# Fitting a helical minibinder to an EthD domain-containing protein

A surface that mixes hydrophobic side chains, acidic groups and exposed backbone poses a chemical problem: a binder must cover the nonpolar parts without leaving polar groups stripped of water and unpaired. The site considered here, on an EthD domain-containing protein from Actinomycetota, is such a surface.

Target sequence: MMMLTCLVRRKPGMSPEEFHRYWRDRHGPFVASTKSGSYVVRYEQHHRALADYPPEDDGGFDGVTVQWFRSRADYEAHVSAPDFAEVWADIERFLDVDRLTYVLTDETAVIVDGDA

Starting minibinder, 93 residues: KKTKAEKAKEALKDPAAEKAYTALRMKIVKLLKKLFKDLKDPDPDVVKELKKELKKLGNPYLIAQFFPYLRMQFPNRKHYKRAKKYVEKLLKE

Structure prediction before any mutation:
Amino acid sequence: MMMLTCLVRRKPGMSPEEFHRYWRDRHGPFVASTKSGSYVVRYEQHHRALADYPPEDDGGFDGVTVQWFRSRADYEAHVSAPDFAEVWADIERFLDVDRLTYVLTDETAVIVDGDA
Amino acid sequence: KKTKAEKAKEALKDPAAEKAYTALRMKIVKLLKKLFKDLKDPDPDVVKELKKELKKLGNPYLIAQFFPYLRMQFPNRKHYKRAKKYVEKLLKE
């Protein structure tokens, strides 16, 4: 499987509460409804807890998104879909795209598997 | 009554057109990555082929769609900006 991992920061001027609400309640369902999103096998949003925010903006990450694809071909189909530009436009509404960082990986090494 | 963008988006609903456009974008990125291995001495044959393939994008909608795709081919923001600038330069020529 291919895995896309993105470290995300909220758009400048957006509060943590606004960011996490939009990401969970608007962006996530929107992506799931798109042709581009139909290539994603699993989509996770990992939200920084609101309780962990300092009173002042620390410039840190607000969360991590993880998306799995059955193959590299499906990843290419996702980013090549006719409506991917609409997905990207929605990303620009709440993410700081200038500081978006990601990696695409295709190998997982499980070092500890302590699940019962 | 439909905009050029709406017409181009509708044309991509044809599976054959979508496949051809995907192949075109992948080829452009492959050429860009080949070129960026040595920007101080760019291979003129690679530059010529890149110009040829870029012209096939053809309209503002397909060009606008290309840049989000390109962003996802260069994880480093500075590398993306360089690639974008180079593509924009070649599209003007």
């Amino acid at each position: 499987m291919m895995m896309l991992t993105c470290l995300v920061r909220r758009k400048p001027g957006m509060s943590p509460e606004e960011f996490h609400r939009y990401w969970r309640d608007r962006h996530g369902p929107f992506v799931a409804s798109t042709k581009s999103g139909s290539y994603v096998v699993r989509y996770e949003q990992h939200h920084r807890a609101l309780a962990d925010y300092p009173p002042e903006d620390d410039g840190g990450f607000d969360g991590v998104t993880v998306q799995w694809f059955r193959s590299r071909a499906d990843y290419e189909a996702h980013v090549s879909a006719p409506d991917f530009a609409e997905v990207w436009a929605d990303i620009e509404r709440f993410l700081d795209v200038d500081r978006l960082t990601y990696v695409l990986t295709d190998e997982t090494a499980v070092i500890v598997d302590g699940d019962a | 009554k439909k905009t050029k963008a709406e017409k181009a988006k509708e044309a991509l609903k044809d599976p054959a057109a979508e496949k051809a456009y995907t192949a075109l974008r992948m080829k452009i990125v492959k050429l860009l990555k080949k070129l960026f291995k040595d920007l101080k001495d760019p291979d003129p044959d690679v530059v010529k082929e890149l110009k040829k393939e870029l012209k096939k994008l053809g309209n503002p909608y397909l060009i606008a769609q290309f840049f989000p795709y390109l962003r996802m081919q260069f994880p480093n923001r500075k590398h993306y900006k360089r690639a974008k600038k180079y593509v924009e330069k070649l599209l003007k020529e």

All structures and effects on binding are computed estimates that have not been tested by experiment. Each candidate is made from the best design so far and compared with it, and every mutation is in the binder.

## Helix 4 and its surroundings

At the start, binder helix 4 lies across target V79, F84, W88 and Y102. Helix 2 meets target S80 and P82, while helices 1 and 5 reach target E86 and D98, respectively.

The first candidate, K9->E with R71->K, ranks lower. It yields no reliable model of the complex, so only the old contacts offer clues. Glutamate would turn a salt bridge with target E86 into repulsion, and lysine may not reproduce arginine's hydrogen bonds to the backbone of target V97 and L100.

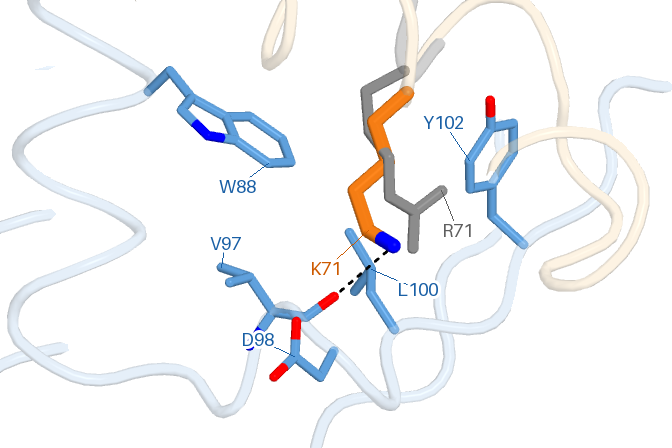
R71->K near target W88, V97 and L100, with the old side chain gray, the new one orange and target residues blue. In every panel, a dashed line is a polar contact in that particular model; the text follows the consensus of the predictions, so the two can differ.

With M72->L and F74->Y, predicted binding is weaker, and the binder's placement is uncertain. Binder M72 ordinarily nestles among target L4, V79, F84 and Y102, whereas F74 only grazes target Y102. Branched leucine may fit less well than flexible methionine, though the two mutations cannot be separated.

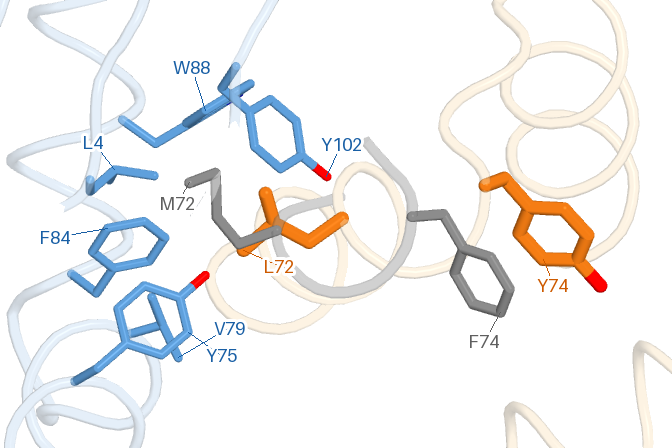
M72->L and F74->Y beside target L4, V79, F84 and Y102.

The combination R25->M, Y61->R, P68->E and P75->A is inferior by the score and gives no dependable complex. One plausible cost is placing a charge where binder P68 rests on nonpolar target F84, A85 and W88. Methionine also cannot make R25's hydrogen bond to the backbone of target S80.

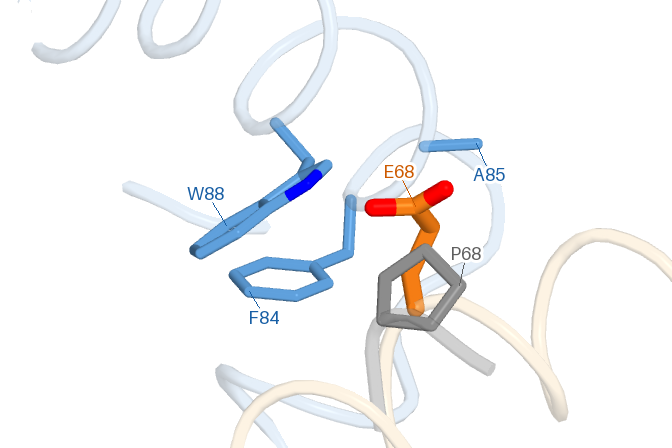
P68->E beside target F84, A85 and W88.

The candidate Y69->S is predicted to bind far better. Tyrosine hydrogen-bonds to target E76 and leans on V79; serine instead hydrogen-bonds to target S80 and the V79 backbone. Binder L12 and Y21 gain contact with target P82, and T22 with target A77, although Y61 loses its bond to the target P82 backbone. The smaller residue probably lets neighboring helices settle closer. S69 is carried forward.

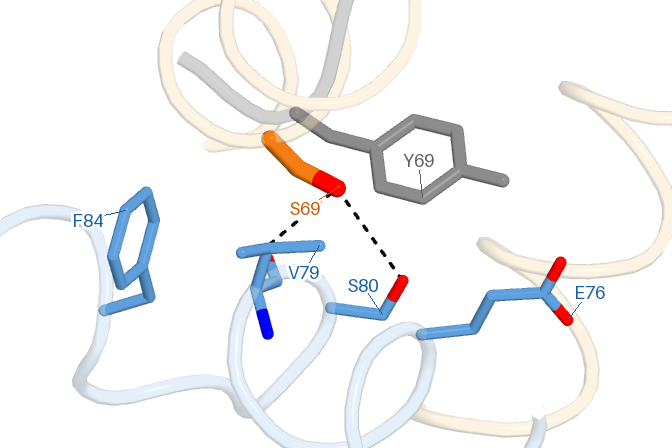
Y69->S among target E76, V79, S80 and F84.

Pairing P68->T with F74->L makes predicted binding much weaker. Threonine keeps proline's contacts with target F84 and W88 but loses A85. Binder L74 gains a backbone hydrogen bond to target Y102, yet P75 leaves that residue and R71 loses its bonds to target L100 and Y102. The end of helix 4 appears to sit less snugly.

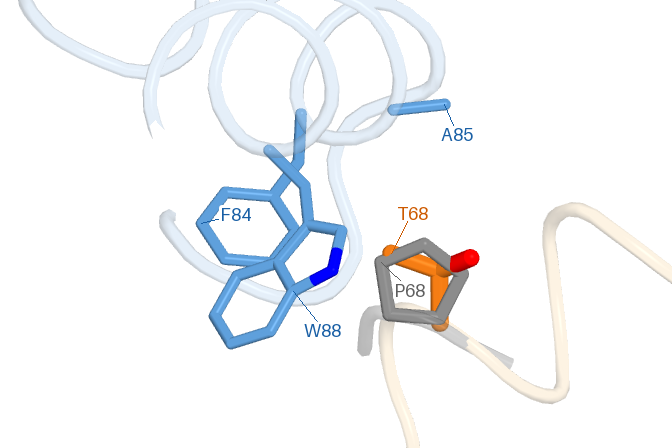
P68->T facing target F84, A85 and W88.

## Helix 2 and the flanks

T22->L ranks lower. Leucine touches target A77 and S80 as threonine does, but nearby contacts disappear: binder Y21 with target P82, R25 with the target A81 backbone, and Q73 with target V79. In this setting, the extra bulk may displace its neighbors.

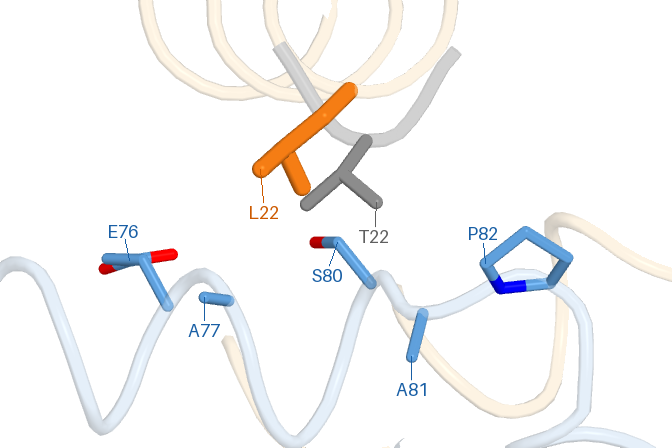
T22->L near target A77, S80, A81 and P82.

A candidate carrying R25->M, M26->K, P68->A and R77->L is predicted to bind worse. Alanine preserves proline's packing partners, while K26 loses target A77. M25 gives up hydrogen bonds to the backbone of target S80 and A81, and L77 forfeits the salt bridge and hydrogen bond to target D98. These losses may outweigh new hydrogen bonds from binder Y61 and Q65.

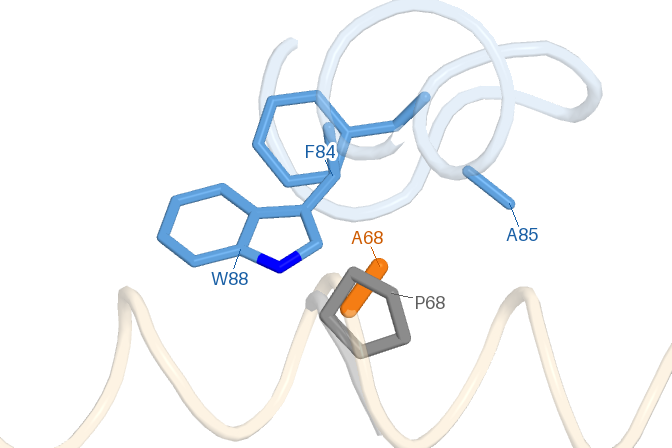
P68->A beside target F84, A85 and W88.

M72->E with R77->E is far inferior by the score, with no trustworthy bound arrangement. Either mutation could be responsible: one would bury a carboxylate in a hydrophobic pocket, and the other would replace the salt bridge to target D98 with a pair of like charges.

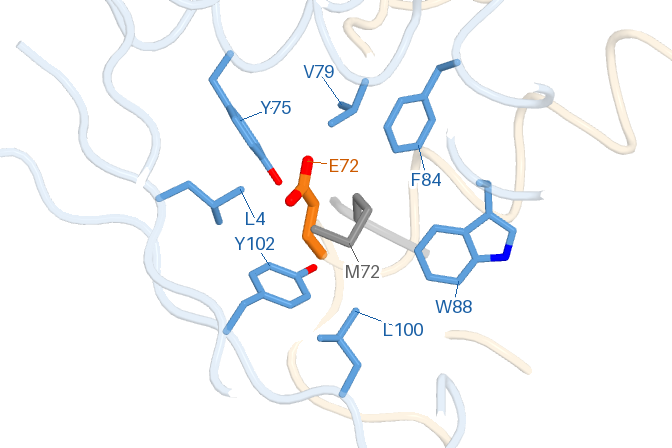
M72->E, laid onto the earlier design's pose, among target L4, F84, W88 and Y102.

For Y21->N with P68->A, predicted binding is weaker. Asparagine loses the ring's packing against target P82, and alanine keeps target A85 and W88 but not F84. Shrinking both side chains plausibly leaves too little nonpolar contact here.

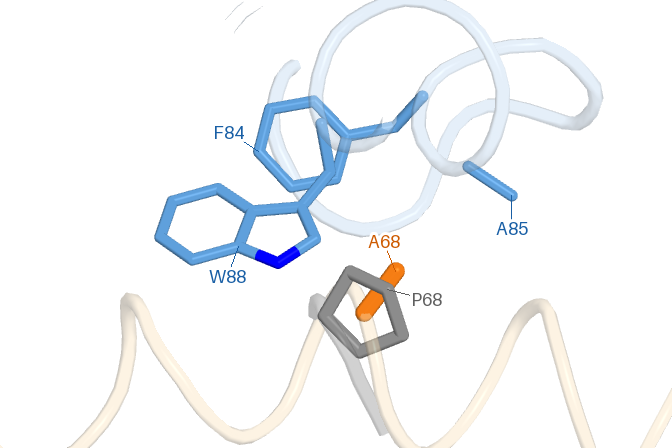
P68->A with target F84, A85 and W88.

## The hydrophobic pocket and its rim

Together, Y21->V, S69->I, R71->M and R77->W rank far lower, and the binder cannot be placed reliably. The side-chain hydrogen bonds of binder S69, R71 and R77 all become impossible. Added hydrophobic surface seems a poor substitute where the target presents backbone groups and an aspartate.

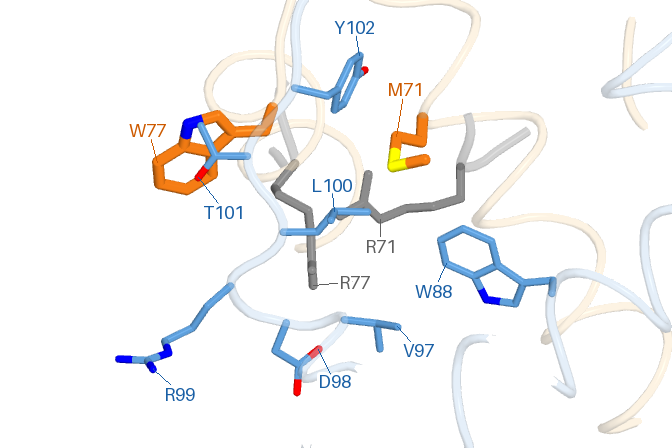
R71->M and R77->W near target W88, V97, D98 and L100.

On its own, M72->Y is predicted to bind far worse. No convincing complex emerges, but the original methionine reaches among target L4, V79, F84, W88 and Y102. A broad, rigid ring probably cannot follow the path of that slender chain.

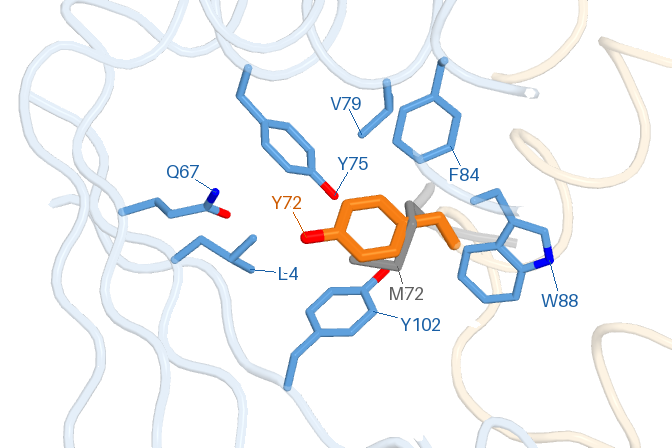
M72->Y among target L4, V79, F84, W88 and Y102.

Combining L12->Y, R71->L, M72->L and F74->Q gives much weaker predicted binding and leaves the geometry unresolved. The mutations alter the pocket residue, remove arginine's side-chain bonds to target V97 and L100, and enlarge the residue against target P82. Their individual costs are unknown.

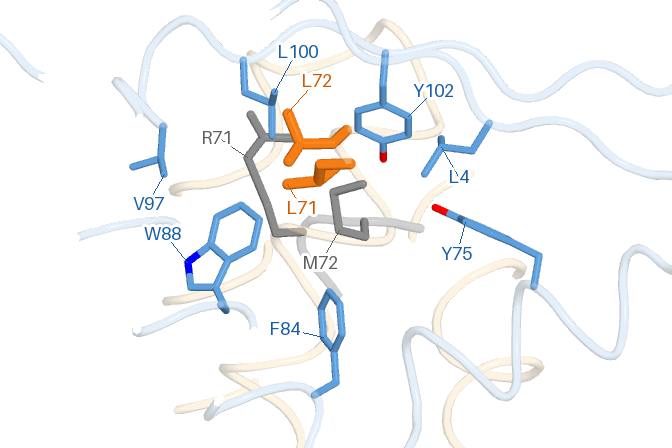
M72->L and R71->L, laid onto the earlier design's pose, near target W88, V97, L100 and Y102.

The candidate with R25->M, Q65->G, P68->M and R71->T ranks about the same and is not kept. Threonine loses the bonds to target V97 and L100 but retains packing on target W88 and the backbone bond to Y102. M68 covers target A85 and W88, M25 keeps only packing on target S80, and G65 scarcely reaches target A85. New contacts, binder Y21 with target A81 and Q73 with target E76, may compensate. R71 is thus replaceable in at least one setting.

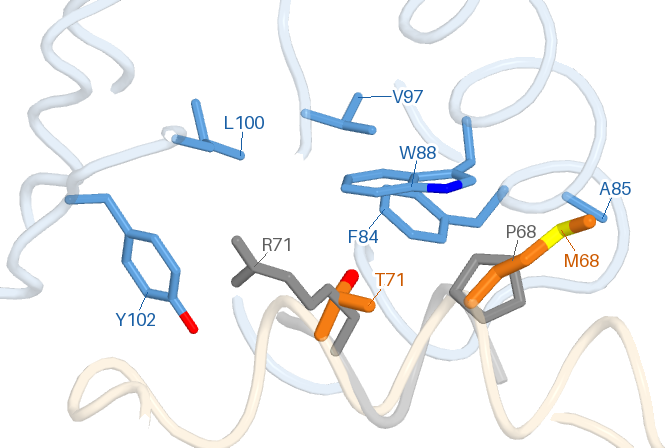
R71->T and P68->M near target A85, W88, L100 and Y102.

With T22->I and R77->E, the design ranks far lower and has no well-defined bound position. Repulsion from target D98, arginine's former partner, is again a likely contributor. Isoleucine may also crowd target A77 and S80.

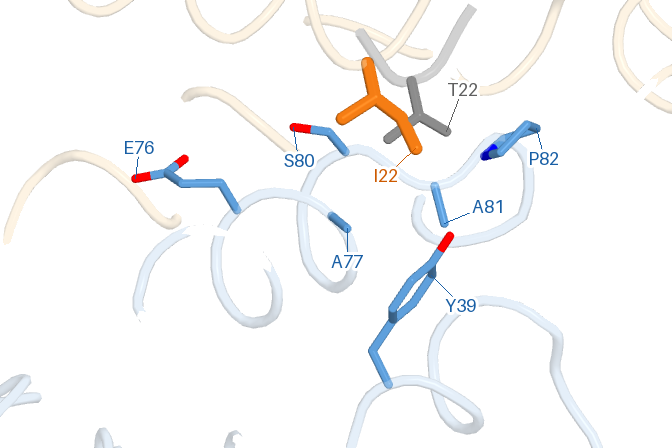
T22->I near target E76, A77, S80 and P82.

## Along the target's helices and the D98 loop

M26->K, D41->P, Y61->A and P68->A together make predicted binding stronger. The local contacts do not explain why: K26 only brushes target E76, A68 loses target F84, and binder positions 41 and 61 make no lasting contact before or after. Binder A5 now meets target A85 and E86, suggesting a shift in seating, though binder E6 also nears the like charge of E86. All four mutations are carried forward.

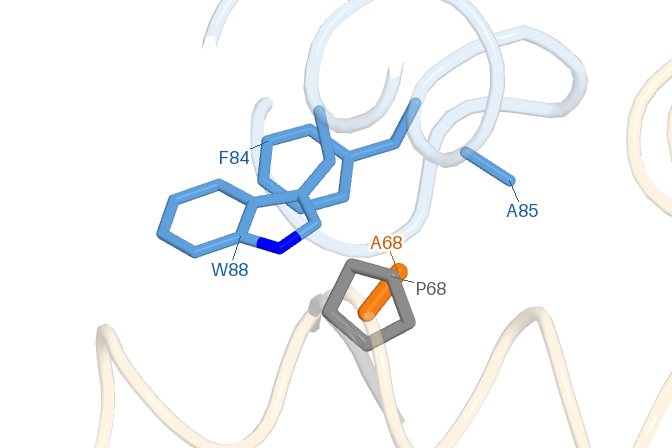
P68->A facing target F84, A85 and W88.

T22->Q with R77->K is far inferior by the score. Glutamine trades packing for hydrogen bonds with target S80, while binder R25 loses its own bond there. Lysine still reaches the backbone of target D98 but loses arginine's salt bridge and packing, which suggests that positive charge alone does not preserve this contact.

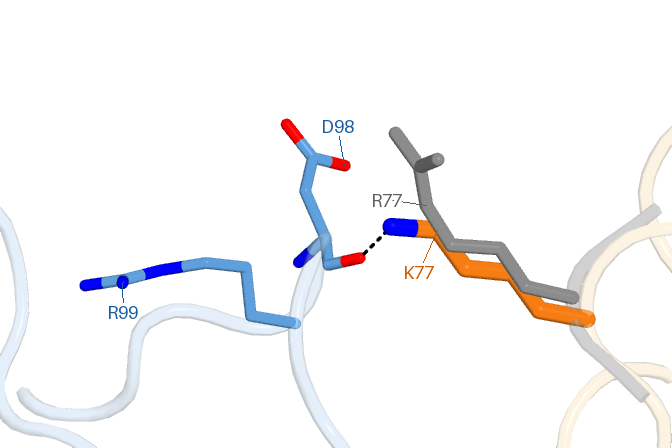
R77->K beside target D98 and R99.

The pair A68->M and M72->I is predicted to bind much worse, and no credible complex results. Methionine at position 68 is tolerated in an earlier combination, so suspicion falls on isoleucine, whose branching near the backbone may hinder the reach toward target L4 and Y102.

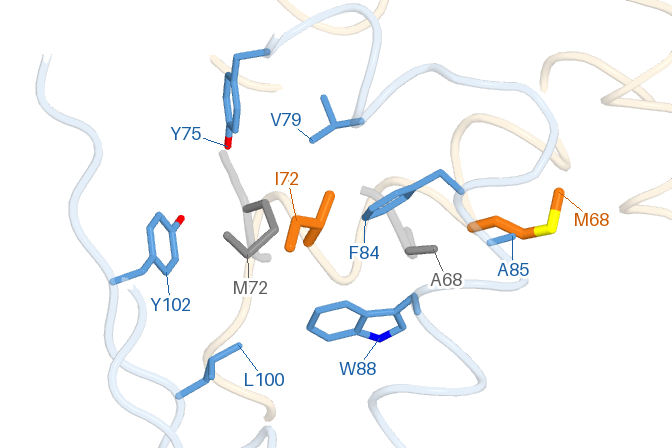
M72->I and A68->M among target F84, A85, W88 and Y102.

A candidate with T22->L and R25->Y ranks higher. Both new residues lie against target S80, and arginine's hydrogen bond there and salt bridge to target E76 disappear. Binder S69 regains its bond to the target V79 backbone, and M72 regains target V79 and F84, so the benefit may lie in a better-seated core. Since T22->L alone ranks lower in an earlier design, its value seems to depend on Y25 or the intervening mutations. Both are kept.

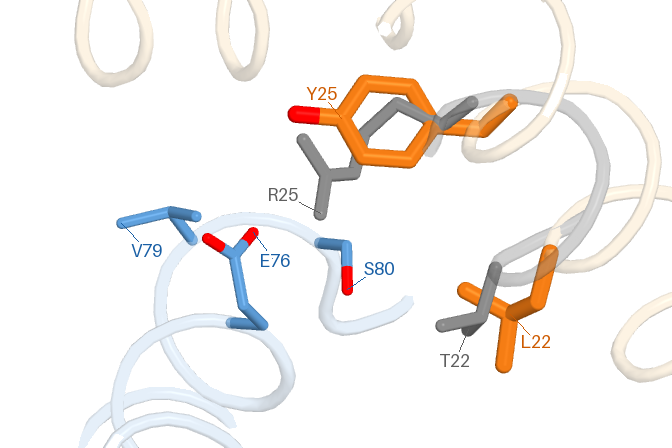
R25->Y and T22->L near target E76, V79 and S80.

With P75->I, predicted binding is weaker. Isoleucine retains the packing against target Y102 and adds a backbone hydrogen bond to it, but binder R71 loses its own. Proline's rigid ring may help hold this loop in register.

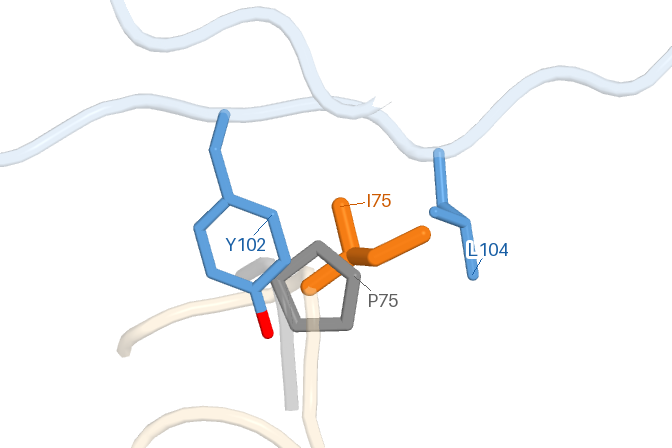
P75->I beside target Y102 and L104.

## The whole interface

The best design overall carries T22->L, R25->Y, M26->K, D41->P, Y61->A, P68->A and Y69->S. It is predicted to bind far better than the start, with a confidently modeled interface.

Final sequence: KKTKAEKAKEALKDPAAEKAYLALYKKIVKLLKKLFKDLKPPDPDVVKELKKELKKLGNPALIAQFFASLRMQFPNRKHYKRAKKYVEKLLKE

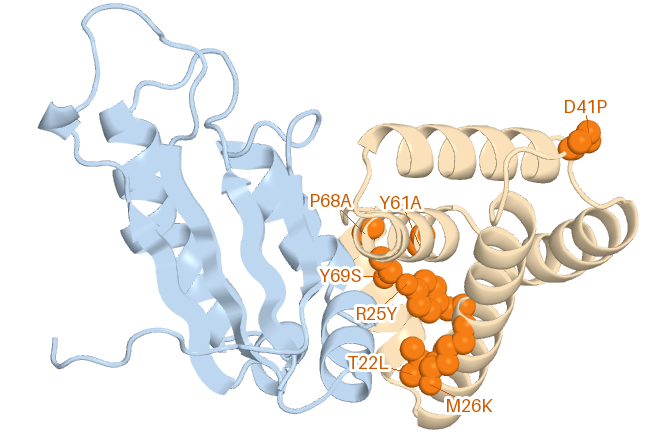
The final complex, target pale blue and binder pale orange, with side chains that differ from the start as orange spheres.

The predictions favor an interface centered on binder helix 4. Flexible M72 fills the pocket lined by target L4, V79, F84 and Y102, and small, polar S69, the only improvement isolated by a single mutation, bonds to the target backbone. Binder position 68 suits a nonpolar residue such as alanine or proline. R71 links target W88 with nearby backbone, although threonine serves in one combination.

At the edges, the models favor keeping P75 against target Y102, R77 beside target D98 and K9 beside target E86, with L22 and Y25 as a pair over target S80. They argue against an aromatic ring at binder position 69 or 72. On the less certain evidence of combined mutations, they also disfavor branching at 72 and acidic residues facing either the hydrophobic patch or target E86 and D98.